Nanobody substitutions against a Sphingobium DUF4440 protein

The target was a DUF4440 domain-containing protein from Sphingobium, possibly a single domain of the full protein.

Target sequence: MMQDLETMLEQRGGERRAALIAQDRHALEDLLADDLIHVHASGAVQNKGEFLTYALEVMRFVDIAQHEAAVRPAGDNGAIVSGAVTTSLMRRATGEQLTSRTFATQVWRRESGGLWRQVAYHATRLP

Starting nanobody: QVQLVESGGGLVQSGDSLRLSCTASGRNINFGIMGWYRQAPGKRRELVADISRDGSTNYADSVKGRFTISRDNTKDTVYLQMNSLKPEDTAVYYCNAFDEKIFRDYWGKGTQVTVSS

Structure prediction before any mutation:
């Protein structure tokens, strides 16, 4: 039961990373909760629409590496995923390349229809 | 609404100098990075120089040693001193500013620089 949760959230997390890199809006809309709060390592806070604009129009995700992550249930319909993430990005307007190393805490929620969606992403900068 | 306004372009002779400036209208954002890009007819837009809030700079190889970028963070203004101008510097020069707090790029409308031989 714990292994099933870990496996499923690893799969959903992988799908999210792939959708960001592929710029797949439809996949991202299915992976992200409508009440998403995304907090960047800079402290910038975005809702779902703002994050989608950031991910699809402002930046190009080049690569995302999720390092070992801890998965913990938070009630029957919630889960917390914590771990380091290395992200390679490019500003679309200029071509400037950026690399980010963060520790991220993610909250996932099981919604109607049994699908898990990300409801929060919170990143802190790592050296 | 933030608008970037460039000034200082014009027609000059090879070897001359020009100074471009760009000021953001509206409230002071203190952009994380400001810079100059240029586009000659039939070519893609390319970096000329940029400068971070902390004063760190980057220059295109073709302008290094001839151009100097600087900024005044209190006025959201960036400057480009262009010395020893060459005909290949002829282009429309665009100001860019990036507000990293909201992940938004701003572009000016551009100013023409023409260097005659």
């Amino acid at each position: 039961m714990m292994q099933d949760l870990e496996t499923m959230l690893e799969q959903r997390g992988g799908e999210r990373r792939a959708a960001l890199i592929a710029q797949d809006r439809h996949a991202l809309e299915d992976l992200l909760a409508d009440d998403l709060i995304h907090v960047h390592a800079s402290g910038a806070v975005q809702n779902k629409g703002e994050f989608l604009t950031y991910a699809l129009e402002v930046m190009r995700f080049v690569d995302i590496a999720q390092h070992e992550a801890a998965v913990r249930p938070a009630g029957d319909n919630g889960a917390i995923v914590s771990g380091a993430v290395t992200t390679s990005l490019m500003r679309r307007a200029t071509g400037e390349q950026l690399t980010s190393r963060t520790f991220a805490t993610q909250v996932w929620r099981r919604e109607s229809g049994g699908l898990w969606r990300q409801v929060a992403y919170h990143a802190t900068r790592l050296p | 609404q933030v608008q970037l306004v460039e000034s200082g372009g014009g027609l000059v002779q090879s070897g001359d100098s020009l100074r471009l400036s760009c000021t953001a209208s509206g409230r002071n954002i203190n952009f994380g990075i400001m810079g100059w890009y240029r586009q000659a007819p039939g070519k893609r837009r390319e970096l000329v120089a940029d400068i971070s809030r902390d004063g760190s700079t980057n220059y295109a190889d073709s302008v290094k040693g001839r151009f100097t970028i600087s900024r005044d963070n209190t006025k959201d203004t960036v400057y480009l001193q262009m010395n020893s101008l060459k005909p290949e510097d002829t282009a429309v020069y665009y100001c860019n500013a990036f507000d990293e707090k909201i992940f938004r790029d701003y572009w000016g409308k551009g100013t023409q620089v023409t260097v005659s031989s």

The site comprised target residues Y54 and V58 in helices, H40, A44, Q46, M59, R91 and E96 in strands, and S42, A93 and T94 in loops. The nanobody met it mainly through CDR3, with framework Y37 and W107 alongside. Numbering is sequential along each chain and follows no antibody scheme. All structures and effects here were predicted, not measured, and real binding may differ.

1. F103H replaced a CDR3 phenylalanine that lay against the target's H40, A44 and Y54. It underperformed the starting design in silico. The complex could not be modelled reliably, perhaps because the polar imidazole suited this largely hydrophobic patch poorly.

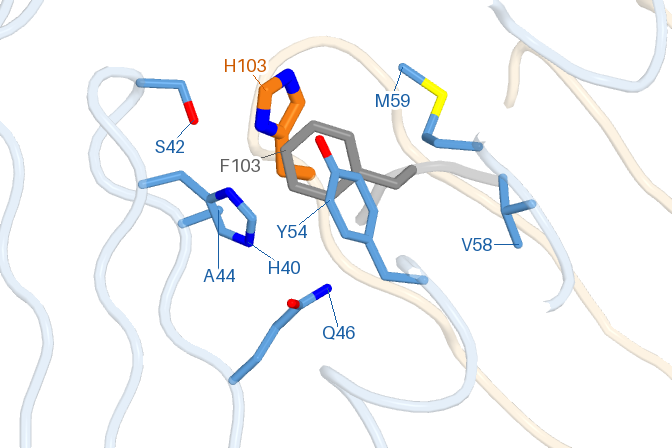
F103H near target H40, A44 and Y54, with the old side chain gray, the new one orange and target residues blue. Each close-up shows one of several predicted models, with close polar atoms joined by dashes; the description keeps to bonds found in a majority of the models.

2. D105N changed the CDR3 aspartate that formed a salt bridge with target R91 and touched A93. The substitution was computed to be unfavorable, and the nanobody's placement became uncertain. Asparagine is similar in shape but neutral, which pointed to a need for the charge.

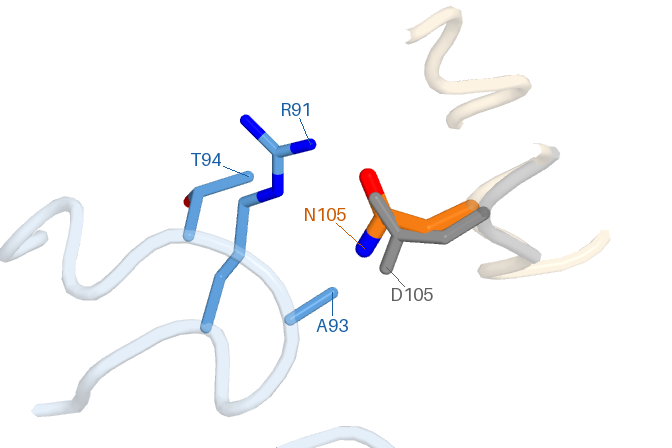
D105N, overlaid on the earlier pose, beside target R91, A93 and T94.

3. F98G and F103L altered both CDR3 phenylalanines, the first resting on target M59 and R91, the second on H40, A44 and Y54. The pair was expected to reduce affinity and gave no dependable pose. Lost hydrophobic packing was a plausible cause, though neither substitution could be blamed individually.

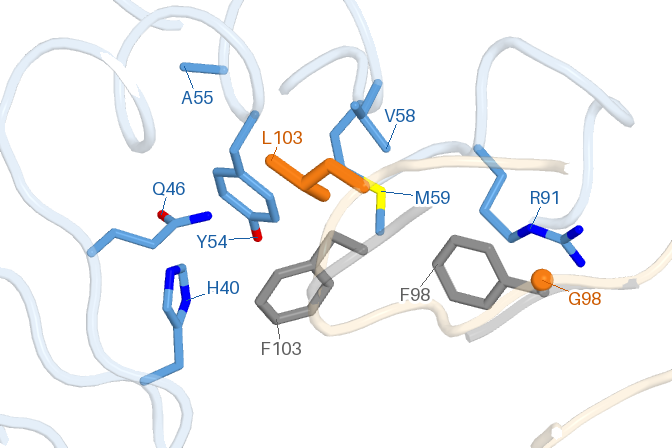
F98G and F103L, overlaid on the earlier pose, with target H40, Y54, M59 and R91.

4. N30D put a negative charge at a CDR1 position with no persistent target contact. The computed result was about the same, so the starting sequence remained the working design. The aspartate likewise found no partner.

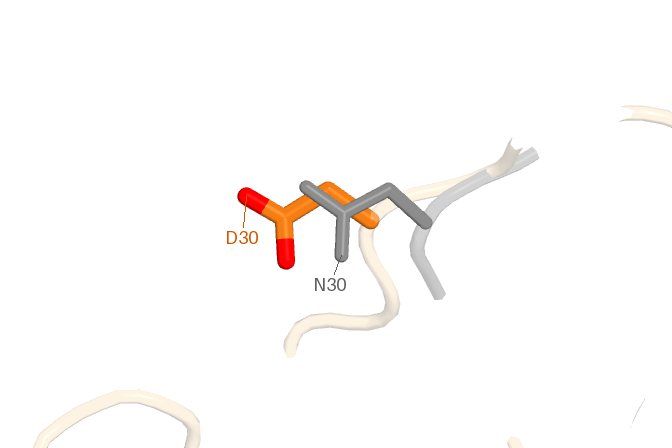
N30D, with no target residue near enough to draw.

5. N28D and I33K were made together in CDR1, where N28 had no lasting contact and I33 only grazed target R91 and E96. This design outperformed the start by a wide margin in silico and became the working design. D28 stayed clear of the target, while K33 lay along E96 and formed a salt bridge with it. That ion pair was the likelier source of the gain, although this design could not separate the substitutions.

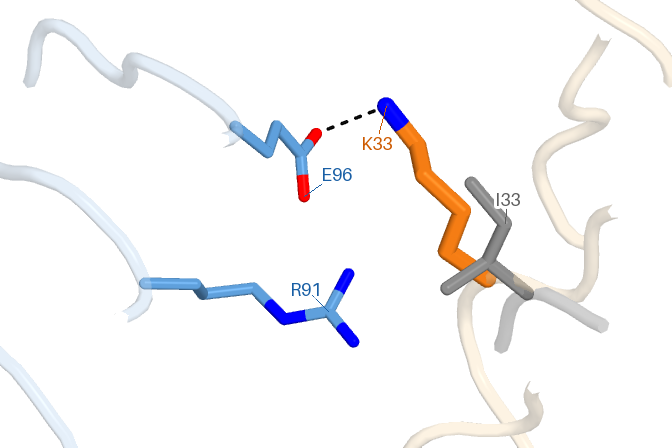
I33K beside target R91 and E96.

6. F98V and F103L made both CDR3 rings aliphatic. In the working design, F98 covered target V58, M59 and R91, and F103 met H40, A44, Q46 and Y54. Together they were computed to be strongly unfavorable, leaving the binding mode unresolved. Valine may have been too short to span its patch, but the two effects were again confounded.

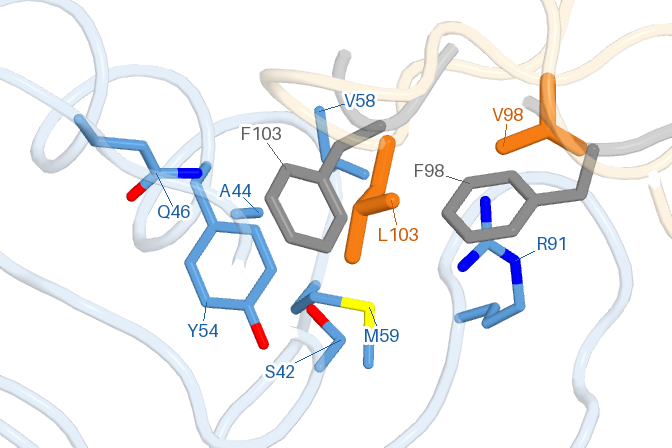
F98V and F103L among target A44, Q46, Y54, V58, M59 and R91.

7. D105V exchanged the aspartate paired with target R91 for a branched hydrophobic residue. It was expected to reduce affinity sharply. No reliable complex emerged, probably because valine could not balance the arginine's charge.

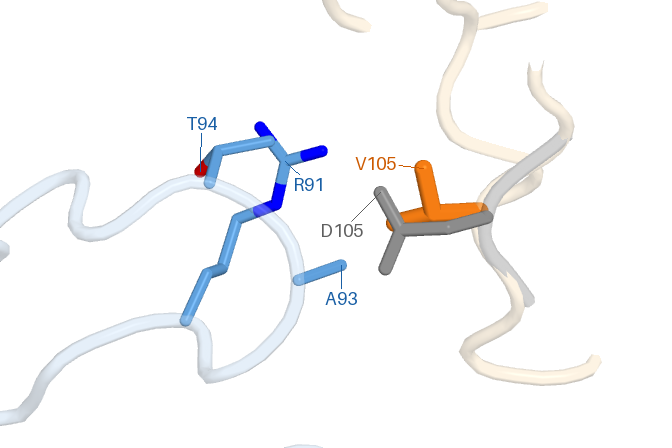
D105V, overlaid on the earlier pose, near target R91, A93 and T94.

8. F103L was tested alone, at the ring touching target H40, A44, Q46 and Y54. It was computed to be favorable and was carried forward. Leucine kept the contacts with H40, A44 and Y54, so the patch apparently needed no aromatic ring, although the contacts did not explain the gain. The result also implicated F98V in the loss seen in design 6.

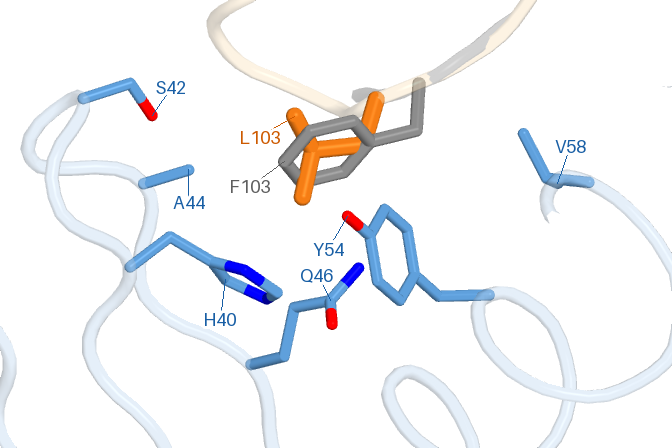
F103L against target H40, A44, Q46 and Y54.

9. R53I removed a CDR2 charge that made no consistent contact with the target. Predicted affinity was essentially unchanged, and the substitution was not kept. Isoleucine also remained outside the interface.

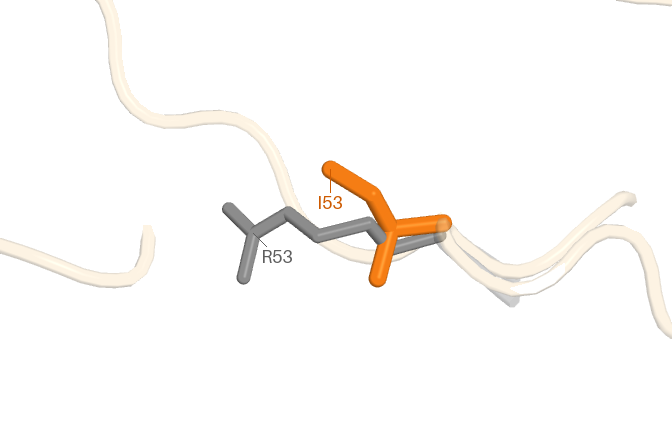
R53I, with no target residue within drawing range.

10. L103F and D105W enlarged two CDR3 residues: the leucine on target H40, A44 and Y54, and the aspartate on R91 and A93. The design underperformed badly in silico and had no trustworthy pose. Restoring phenylalanine undid an earlier gain, while tryptophan removed the ion pair and may have crowded the loop; their shares were not separable.

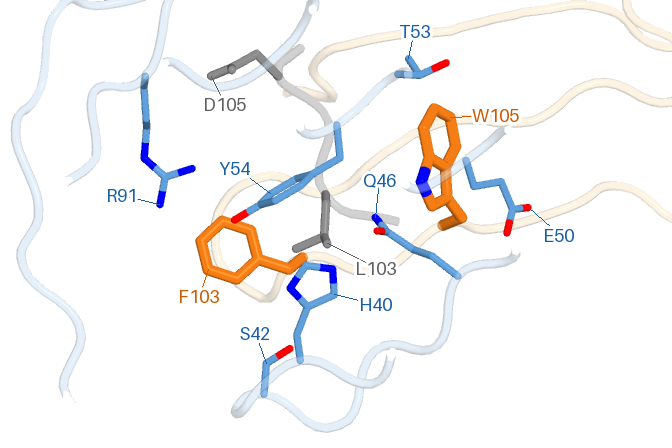
L103F and D105W with target H40, Q46, Y54 and R91.

11. K33Y placed an aromatic ring where the CDR1 lysine paired with target E96. The computed effect was strongly unfavorable, and the nanobody could no longer be positioned with confidence. Tyrosine offered the glutamate no countercharge, and its bulk may have been hard to accommodate.

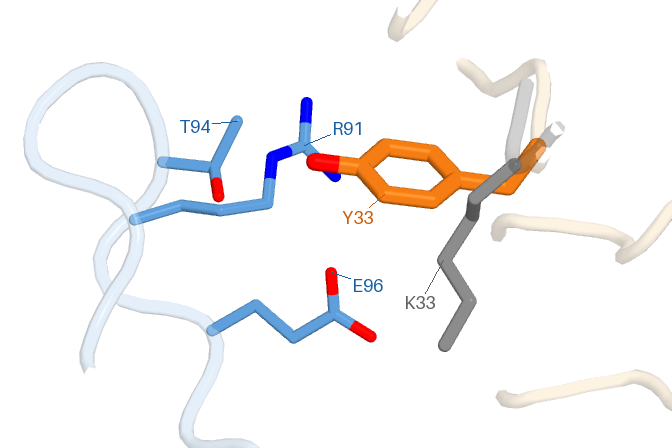
K33Y, overlaid on the earlier pose, near target R91, T94 and E96.

12. N96G removed the CDR3 side chain at a position hydrogen-bonded to target R91. A large reduction in affinity was expected. Glycine made no sustained contact, so the lost hydrogen bond was the likely cause, perhaps compounded by a more flexible loop base.

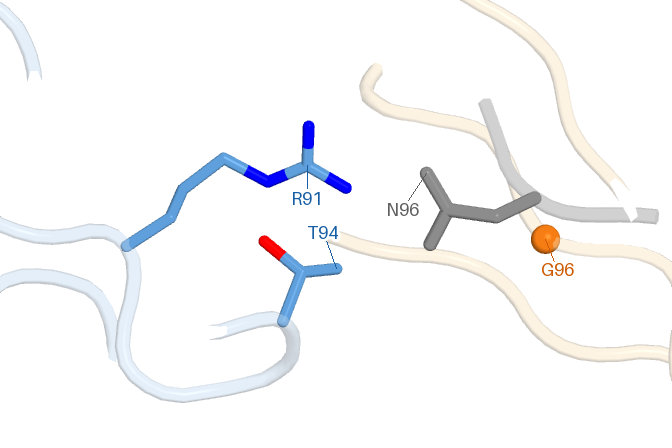
N96G near target R91 and T94.

13. I102L swapped isomers at a CDR3 position that only brushed target Q46. It performed about as well as the working design in silico and was not retained. Leucine lost that faint contact, which evidently mattered little.

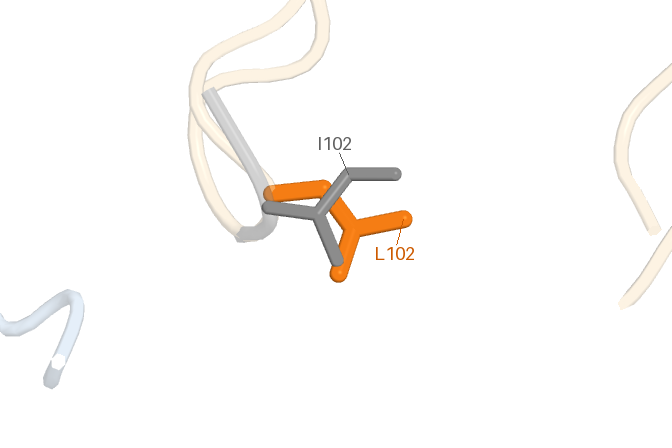
I102L, with no target residue close enough to show.

14. I102K introduced a positive charge at the same position, on the fringe of target Q46. It was expected to enhance affinity and joined the working design. Lysine had no regular partner on the target, so direct contacts did not explain the improvement. A polar side chain may simply have suited this peripheral position better than either hydrophobic one.

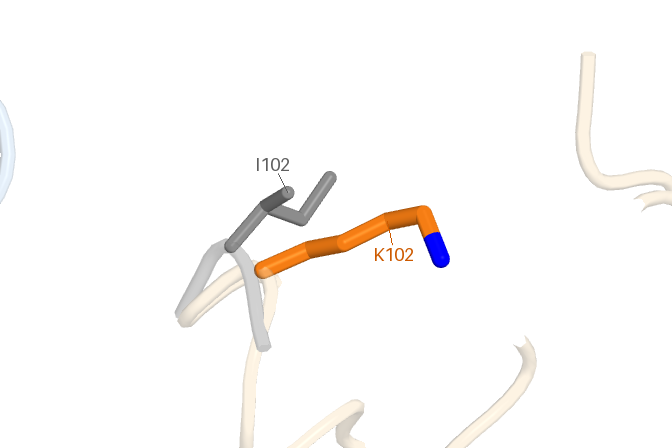
I102K, with no target residue near enough to appear.

15. L103G removed the leucine side chain, which now contacted target H40, A44, Q46 and Y54. This was computed to be highly unfavorable. Glycine only skimmed Y54 and V58, suggesting that the patch needed enough nonpolar bulk to cover it.

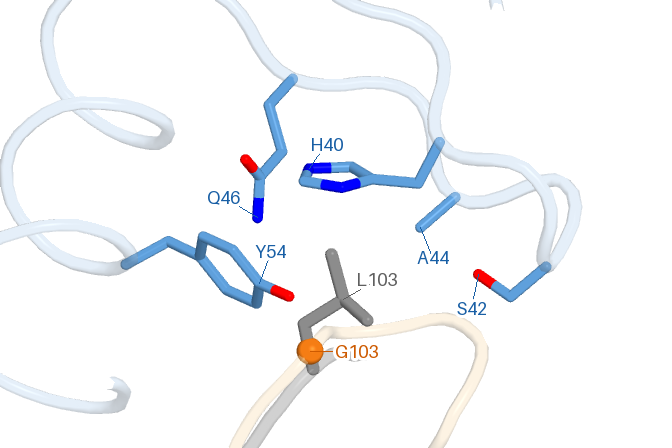
L103G facing target H40, A44, Q46 and Y54.

16. K33I restored the original CDR1 residue in place of the lysine bridging to target E96, while keeping D28. The reversion underperformed in silico. Isoleucine again made only glancing contact with R91 and E96. This isolated a benefit from K33, most likely its salt bridge, without excluding some contribution from N28D in design 5.

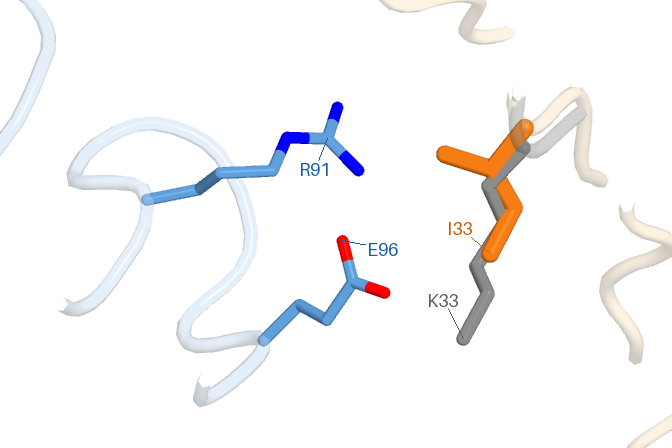
K33I next to target R91 and E96.

17. D105S put a small hydroxyl side chain in place of the carboxylate facing target R91 and A93. Affinity was expected to fall steeply, and no well-defined pose was obtained. As with asparagine, polarity alone seemed unable to replace the negative charge.

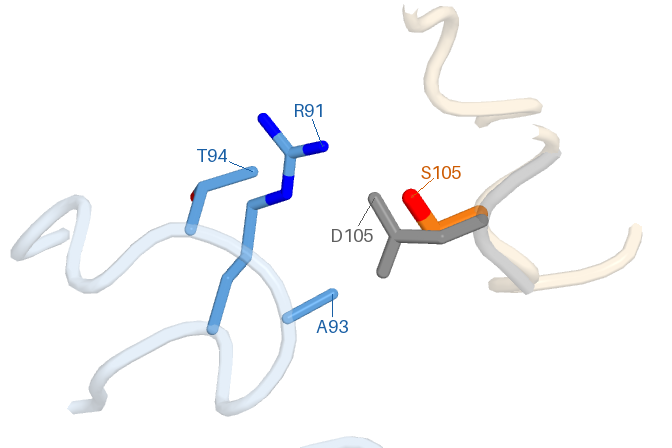
D105S, overlaid on the earlier pose, with target R91, A93 and T94.

18. F98L and K101Y changed the CDR3 ring lying on target V58, M59 and R91, and a lysine in marginal contact with A44. The combination fell far short of the working design in silico. L98 kept R91 but lost V58 and M59, whereas Y101 touched A44 as lightly as before. The lost packing made F98L the likelier cause, though it was not tested alone.

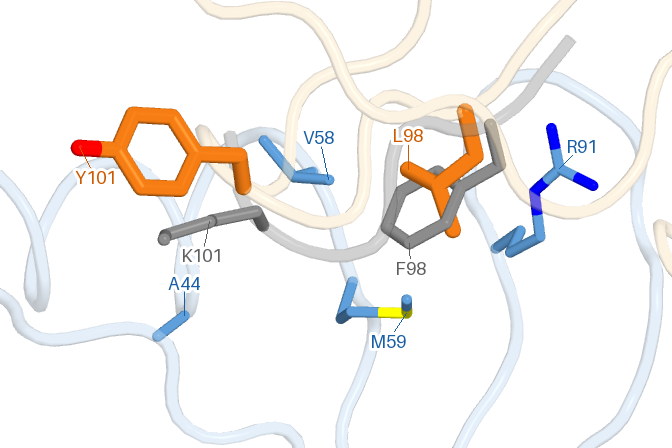
F98L and K101Y with target A44, V58, M59 and R91.

The best design overall was design 14, carrying N28D, I33K, I102K and F103L. It far outperformed the start in silico, and its interface was predicted with confidence.

Final nanobody: QVQLVESGGGLVQSGDSLRLSCTASGRDINFGKMGWYRQAPGKRRELVADISRDGSTNYADSVKGRFTISRDNTKDTVYLQMNSLKPEDTAVYYCNAFDEKKLRDYWGKGTQVTVSS

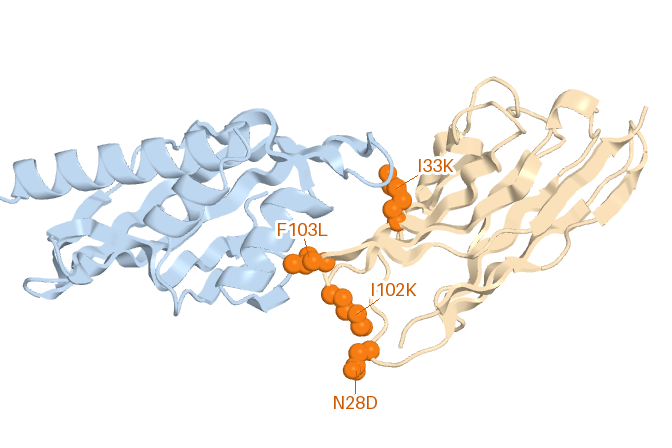
The final complex, with the target pale blue, the nanobody pale orange and side chains differing from the start as orange spheres.

For this target, the predictions favored complementary charges beside hydrophobic packing. Target R91 was best met by the binder's negatively charged D105 and hydrogen-bonding N96, and target E96 by the positively charged K33. At binder position 103, leucine suited the target's H40, A44, Q46 and Y54 better than phenylalanine did. Position 98 appeared to need phenylalanine's reach across V58, M59 and R91, although it was only ever varied alongside another residue. The binder's Y37 and W107 packed on the target's A93–T94 loop, and E100 made a backbone hydrogen bond to target S42, but none of these was varied.

At the periphery, the predictions preferred lysine at binder position 102 and were indifferent to the substitutions tried at 30 and 53. They argued against removing the charge at 33 or 105, shrinking 98, placing glycine at 96 or 103, or putting histidine at 103.